# Side-chain replacements in a minibinder against a PhnB-like protein

The starting design is a 69-residue helical minibinder that lays its first and third helices against a bacterial PhnB-like domain-containing protein. All structures and outcomes here are predictions from a structural model, plausible but never measured.

Target: MTNQIYPCLWFNGQAQAAATFYCSIFKNSKITADNQMVVTFELNGKKFMGLNAGPQFKFNEAVSFVVDCETQEEIDYYWEKLTANGGSDGQCGWLKDQFGVSWQIVPTILPKLLSDPAKAQKVIQVYMQMKKFDIEKLANA

Starting binder: SLDVVDANFESMAALHLANLKPEHRERVREQFEAIRAEVRAQAGKKSEQELLEDLGEGMFNVFSRFPNQ

Predicted structure:
Amino acid sequence: MTNQIYPCLWFNGQAQAAATFYCSIFKNSKITADNQMVVTFELNGKKFMGLNAGPQFKFNEAVSFVVDCETQEEIDYYWEKLTANGGSDGQCGWLKDQFGVSWQIVPTILPKLLSDPAKAQKVIQVYMQMKKFDIEKLANA
Amino acid sequence: SLDVVDANFESMAALHLANLKPEHRERVREQFEAIRAEVRAQAGKKSEQELLEDLGEGMFNVFSRFPNQ
């Protein structure tokens, strides 16, 4: 395939551990190639590359991966799994995993709730206090 | 109509800005205004519902990057 675009994640020696971690979380996933410098893997059928290239670069919030969730069970699952083993909770659906990679775990209903002027202010008041999103509290605000 | 978009923008912006640390408010206000301008530019190309969804989503994405007080 030509013109394929995929993320390449920079690690200081942790690329294989990171790929194993992500593949344990996303059900349709696998490691596709592995050598000491490069690991390639798929998450939900999407290609990723991990590169062990030394300590020069660190992840930050300028890049994040978004997981759109329809149910609270999906939100709870990804939040728990991705923050495990030294990750951290962020605000408004953000988290960092144990490798410093940023994720957003976001309910698909949120834009629709904010589009209703009768609800938008109450929805905002509720989500500005949230770390992990709670769909029932958002919908019933 | 764009009047509904602007009215919803003003109420959402006021609430978000009041709940940010003072040092973030000017920058967030500028980003919110840029979002409103982009949404308004799509008025002939998108429905009112789509404009309102885009507005809410854009403002959420800006706000969620800044820590609350």

On binder helix 1, Met12, Leu15, His16 and Asn19 follow the target helix running from Ala120 to Met128. Binder helix 3 begins beside target Pro111 and Ser115, sets Phe60 and Phe63 against a hydrophobic patch around target Tyr127, and ends near target Trp94. Each variant makes one replacement in the template, meaning the best design so far.

## 1. S11L

S11L likely makes a much looser binder than the template. Ser11, on binder helix 1, rests against target Gln121, whereas the leucine variant has no reliable docking arrangement. A branched hydrocarbon may be too bulky or too nonpolar beside that glutamine, and serine stays.

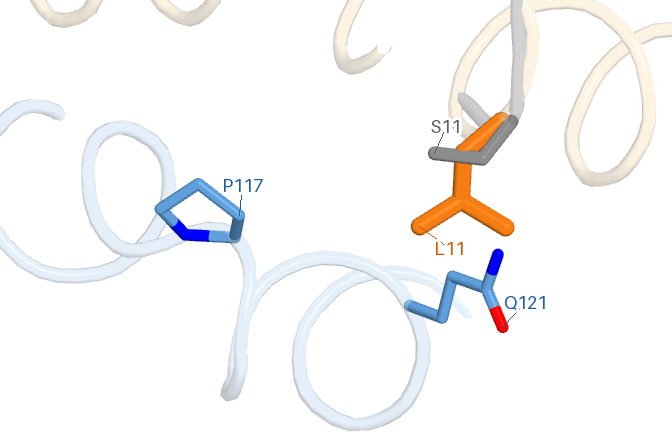
S11L laid onto the template's pose, with the old side chain gray, the new one orange, and target Pro117 and Gln121 blue. Throughout, dashed lines are the polar contacts of just the one model drawn; the text follows the consensus of the predictions, so the two can differ.

## 2. L52N

Next is L52N, which is predicted to bind more loosely than the template. Leu52, early in binder helix 3, leans on target Ser115. Asparagine could in principle hydrogen-bond to a serine, but the model cannot place this variant with confidence, suggesting that leucine's nonpolar surface is more useful here.

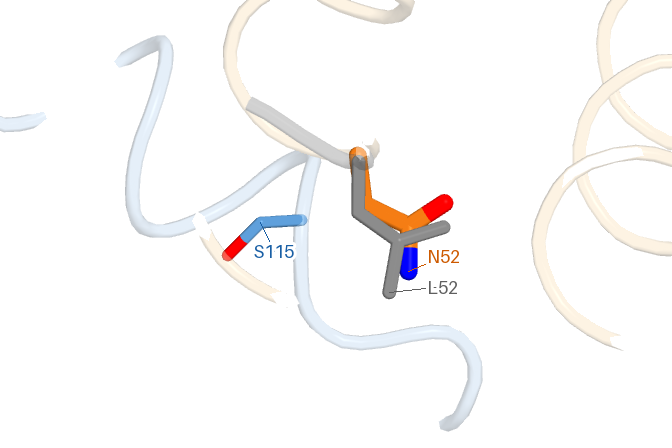
L52N beside target Ser115.

## 3. G56Y

The model suggests that G56Y greatly loosens binding relative to the template. Gly56 of binder helix 3 only grazes target Leu114, and with tyrosine no dependable complex emerges. The helix probably passes too close to the target to admit a ring.

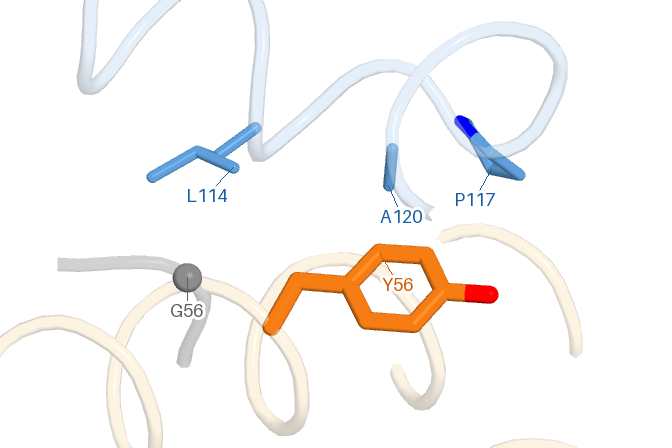
G56Y with target Leu114, Pro117 and Ala120.

## 4. L52D

With L52D in place, the binder is expected to fall far short of the template. Binder Leu52 touches target Ser115, while the aspartate variant has no trustworthy placement. The loss exceeds that with the similarly sized asparagine, perhaps because partly burying a charge adds to the cost of removing leucine.

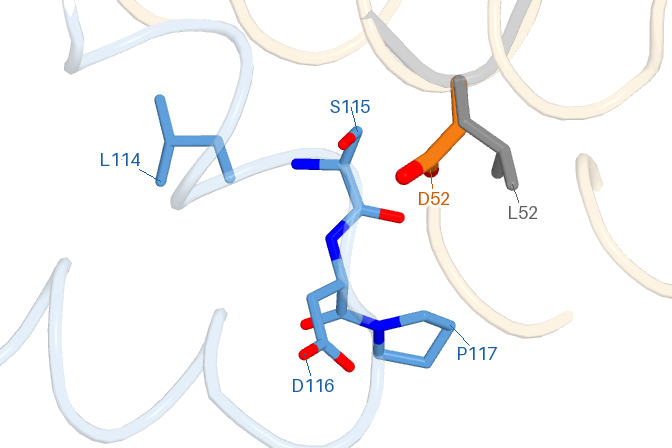
L52D overlaid on the template's pose, with target Leu114, Ser115, Asp116 and Pro117.

## 5. R65Q

For R65Q, the predicted consequence is essentially no difference in binding. Arg65, late in binder helix 3, lies against target Trp94. Glutamine hardly reaches that ring, while binder Pro67 picks up a contact with target Gln91. The changes may offset each other, or arginine may contribute little. The starting design remains the template.

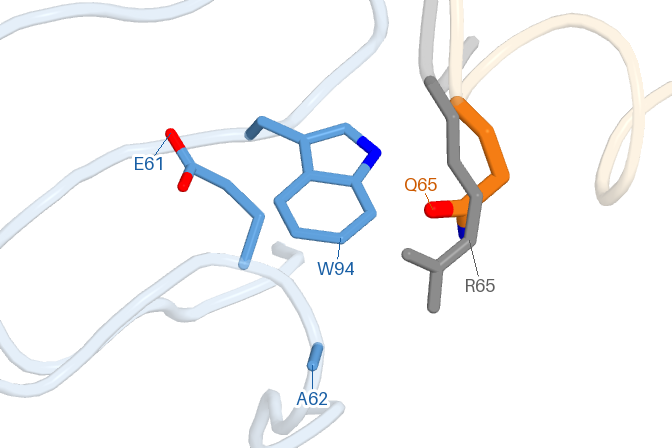
R65Q near target Glu61, Ala62 and Trp94.

## 6. S64W

S64W likely leaves the binder far weaker than the template. Ser64 of binder helix 3 brushes target Cys92 and Trp94, and the tryptophan variant cannot be docked convincingly. A light contact need not mean spare room, and the indole probably does not fit.

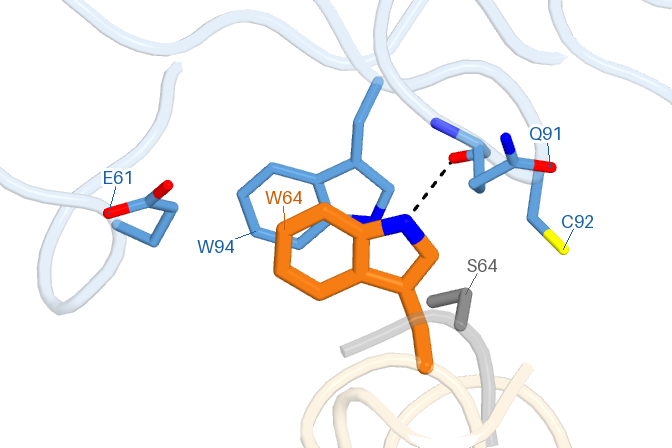
S64W among target Glu61, Gln91, Cys92 and Trp94.

## 7. G56E

Here the replacement is G56E, and computed binding is much looser than the template's. Binder Gly56 skims target Leu114, but with glutamate the binding mode becomes uncertain. Since an aromatic and an acidic side chain both fare badly, lack of space is the simplest inference.

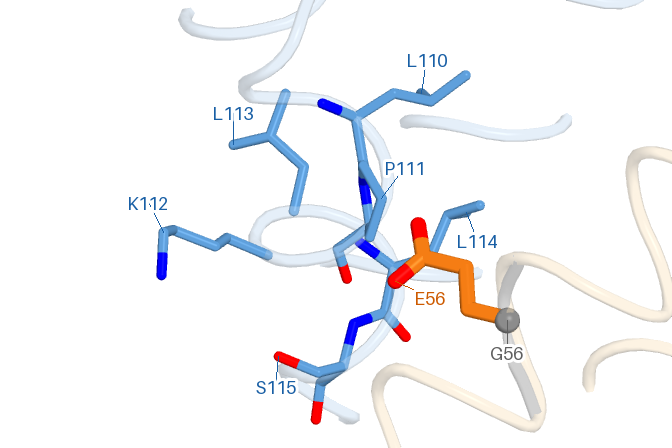
G56E superimposed on the template's pose, alongside target Leu110 through Ser115.

## 8. S64E

Modeling indicates that S64E sharply weakens binding compared with the template. Binder Ser64 sits at the edge of target Cys92 and Trp94, and the glutamate variant finds no credible pose. Glutamate is smaller than tryptophan but may still crowd the site, with its charge a possible further burden.

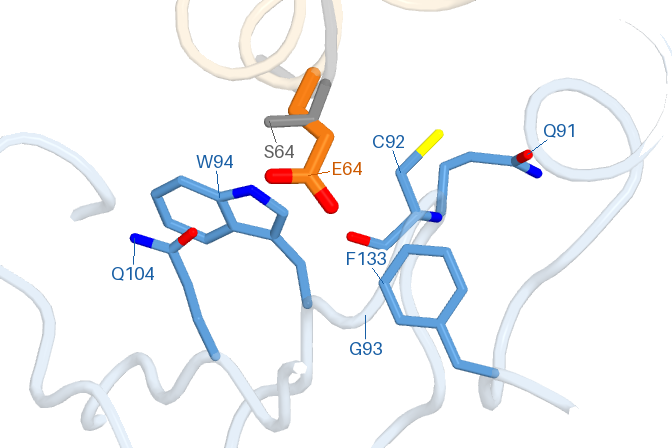
S64E laid onto the template's pose, with target Gln91, Cys92, Trp94, Gln104 and Phe133.

## 9. R65W

Carrying R65W, the binder is predicted to outbind the template. Binder Trp65 keeps arginine's contact with target Trp94, and also rests against target Glu61 and hydrogen-bonds to its backbone. Nearby, binder Pro67 and Asn68 meet target Gln91, with Asn68 bonding to its backbone. Indole combines a broad, rigid face with a hydrogen-bond donor, which may seat this end of the helix better than flexible arginine or glutamine can. This variant becomes the template.

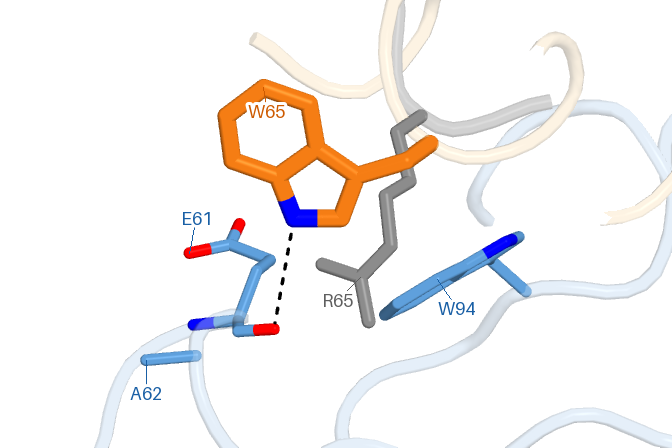
R65W with target Glu61, Ala62 and Trp94.

## 10. N68H

The computed effect of N68H is a large loss of binding. At the tip of binder helix 3, histidine retains asparagine's contacts with target Gln91 and Trp94, including the bond to the Gln91 backbone, and adds target Gly90. However, binder Phe60 loses target Val106, and the backbone of binder Ser64 loses a hydrogen bond to target Trp94. Accommodating the ring may shift the helix, and Asn68 stays.

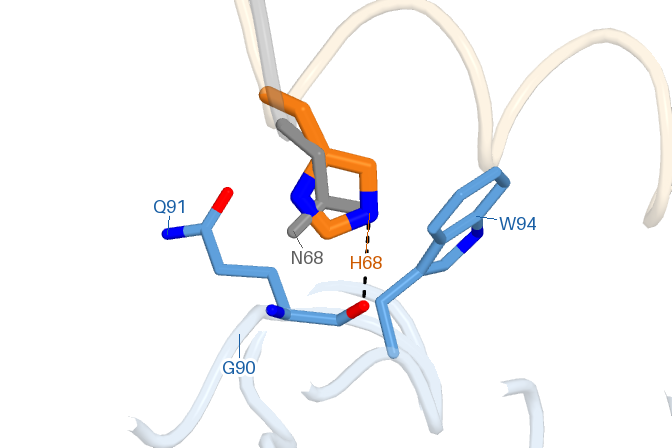
N68H beside target Gly90, Gln91 and Trp94.

## 11. N8H

N8H likely gives a tighter binder than the template. On binder helix 1, histidine does what asparagine does, bonding to the backbone of target Leu114 and touching target Pro117. Binder Ser11 meanwhile trades its packing against target Gln121 for a hydrogen bond from its own backbone. The imidazole may cover the proline better, though the contacts do not settle the cause. The template now carries N8H/R65W.

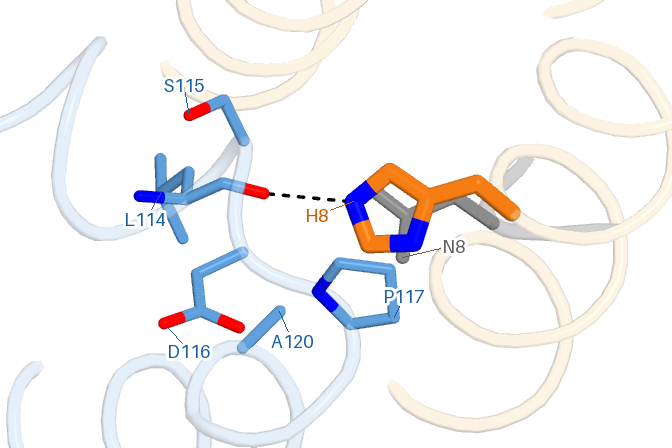
N8H with target Leu114 through Pro117 and Ala120.

## 12. N68T

The variant under evaluation is N68T, predicted to bind far more loosely than the template. Binder Asn68 bonds to the backbone of target Gln91 and touches target Trp94, whereas threonine makes no lasting target contact. Its shorter, beta-branched side chain presumably cannot reach. A new contact between binder Phe63 and target Cys92 does not compensate.

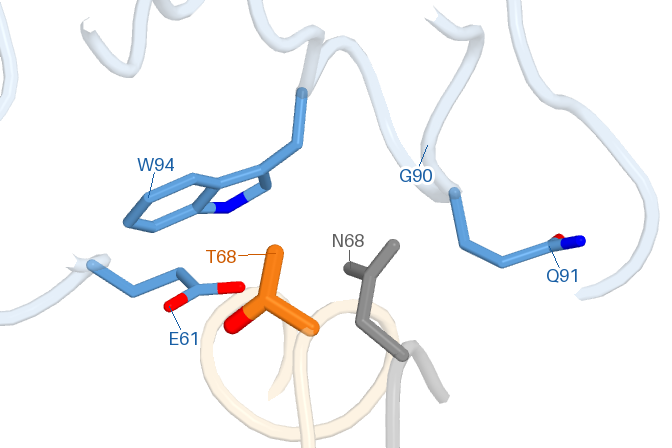
N68T near target Glu61, Gly90, Gln91 and Trp94.

## 13. E53H

The modeled complex suggests that E53H binds much more weakly than the template. Glu53 of binder helix 3 spans target Pro111, Lys112 and Ser115. Histidine drops the Ser115 contact, and binder Phe60 parts from target Val106. Giving up a negative charge beside the target lysine may also hurt.

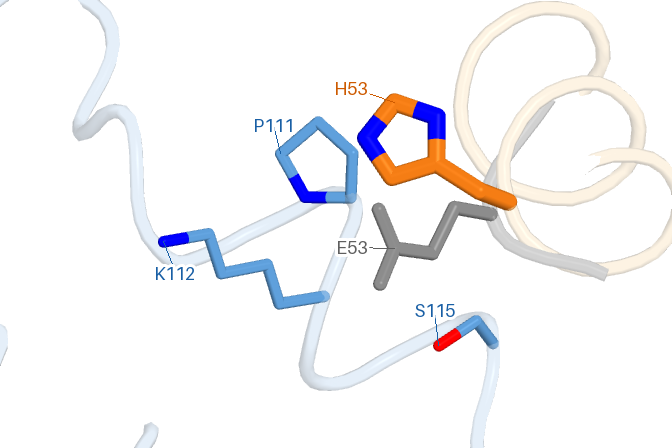
E53H against target Pro111, Lys112 and Ser115.

## 14. W65Q

With W65Q, the binder is expected to underperform the template by a wide margin. Binder Trp65 lies against target Glu61 and Trp94, and the glutamine variant has no well-defined complex. Glutamine matches arginine in the earlier background, but apparently cannot stand in for an aromatic face.

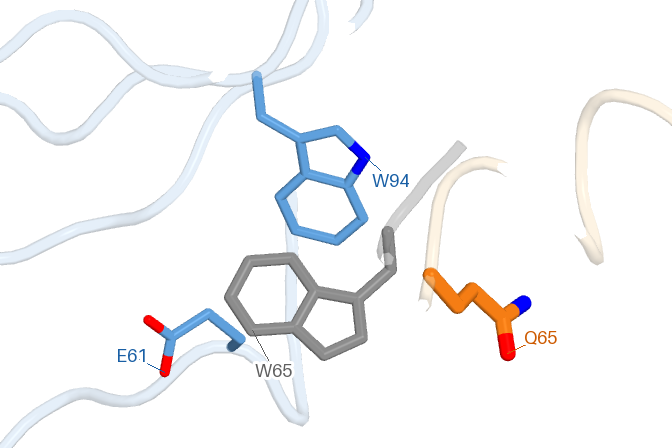
W65Q overlaid on the template's pose, with target Glu61 and Trp94.

## 15. P67F

P67F brings a predicted gain in binding over the template. Near the end of binder helix 3, Pro67 touches target Gln91 and Cys92; phenylalanine keeps both and extends to target Met128. Binder Phe60 also meets target Cys92, and binder Trp65 regains its hydrogen bond to the target Glu61 backbone. The ring plausibly fills out the hydrophobic interface between the sulfur-containing side chains. P67F joins the template.

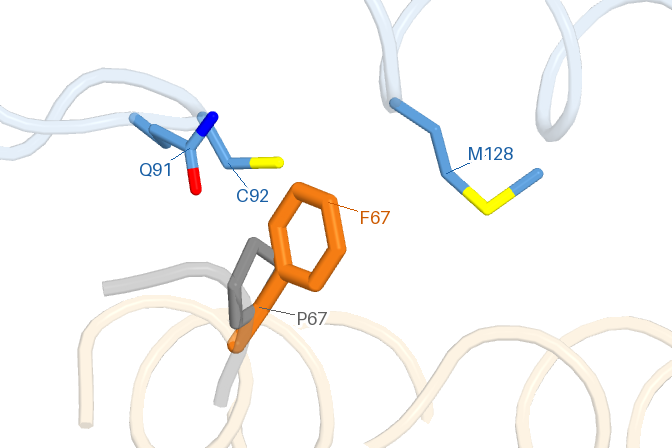
P67F with target Gln91, Cys92 and Met128.

## 16. S64W

On this template, S64W likely binds far more loosely. Binder Ser64 now hydrogen-bonds to target Trp94, and tryptophan again leaves the docking unresolved. Together with the glutamate result, this points to a position that needs a small side chain.

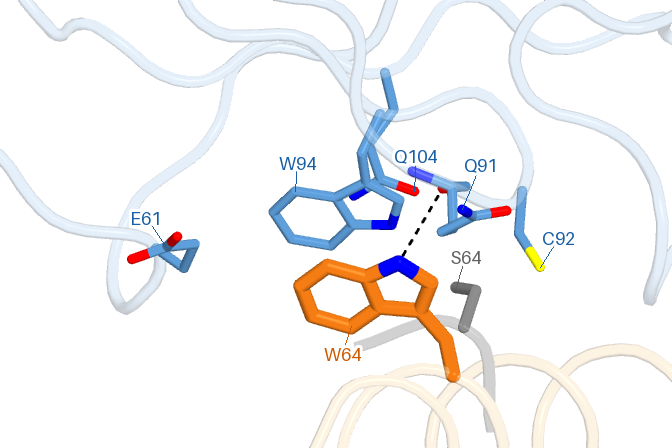
S64W among target Glu61, Gln91, Cys92, Trp94 and Gln104.

## 17. F60Y

Next comes F60Y, computed to bind about as tightly as the template. On binder helix 3, either ring nestles against target Leu110, Tyr127 and Phe133. Tyrosine exchanges packing against target Cys92 for a hydrogen bond to its backbone, which may just repay the cost of burying a hydroxyl. Phe60 is retained.

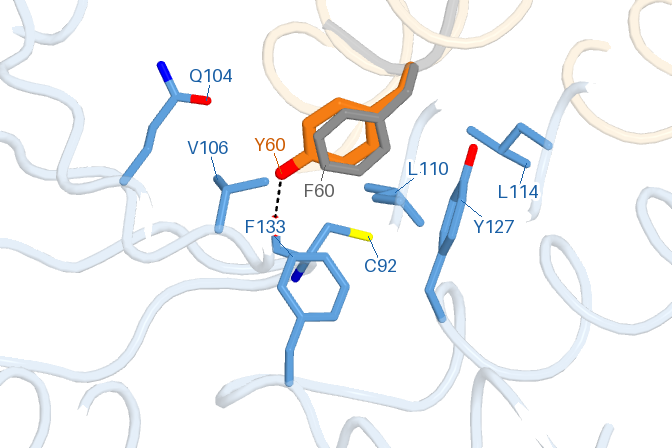
F60Y surrounded by target Cys92, Val106, Leu110, Tyr127 and Phe133.

## 18. H16W

According to the model, H16W greatly loosens binding versus the template. His16 of binder helix 1 touches target Ile124 and hydrogen-bonds to target Tyr127. Tryptophan preserves both interactions and adds packing against that tyrosine. Elsewhere, binder Glu53 loses target Pro111 and Lys112, and binder Phe60 swaps target Cys92 for Leu114. The larger ring may tilt the binder at the expense of helix 3, and histidine stays.

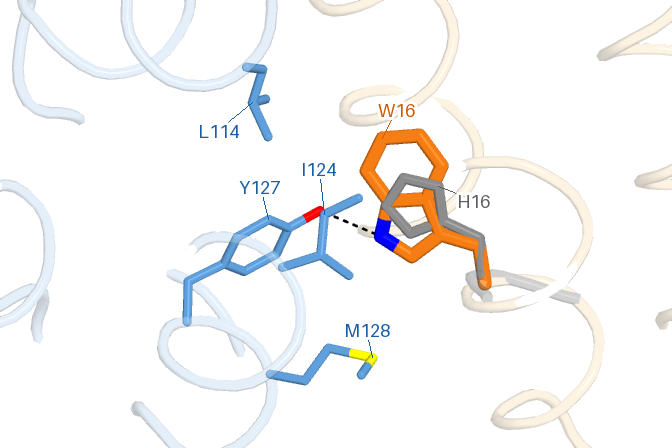
H16W with target Leu114, Ile124, Tyr127 and Met128.

## What this target wants from a binder

The best design overall is N8H/R65W/P67F, predicted to bind far better than the start, with a confidently modeled interface.

Final binder: SLDVVDAHFESMAALHLANLKPEHRERVREQFEAIRAEVRAQAGKKSEQELLEDLGEGMFNVFSWFFNQ

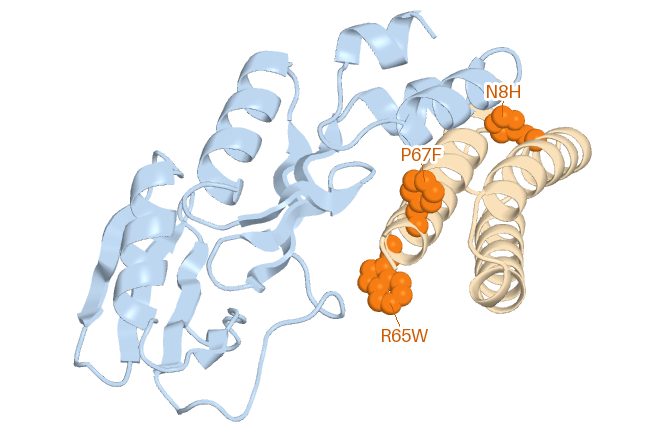
The final complex, with the target pale blue, the binder pale orange, and the N8H/R65W/P67F side chains as orange spheres.

The predictions favor an aromatic face on binder helix 3: phenylalanine or tyrosine at 60 against target Leu110, Tyr127 and Phe133, tryptophan at 65 against target Glu61 and Trp94, and phenylalanine at 67 reaching target Met128. Flanking these, they favor binder Asn68 for its bond to the target Gln91 backbone, and binder Leu52 and Glu53 beside target Ser115.

On binder helix 1, they favor histidine at 8 and 16, hydrogen-bonding to the target's Leu114 backbone and Tyr127 respectively, and serine at 11. Binder Met12, Leu15 and Phe63 supply further hydrophobic contact, although no variant tests them.

The predictions argue against enlarging binder Ser11, His16, Gly56 or Ser64, putting short polar groups at 52, introducing histidine at 53, or replacing Asn68 with histidine or threonine. They also suggest judging a replacement across the whole interface, since an added local contact can come with losses elsewhere.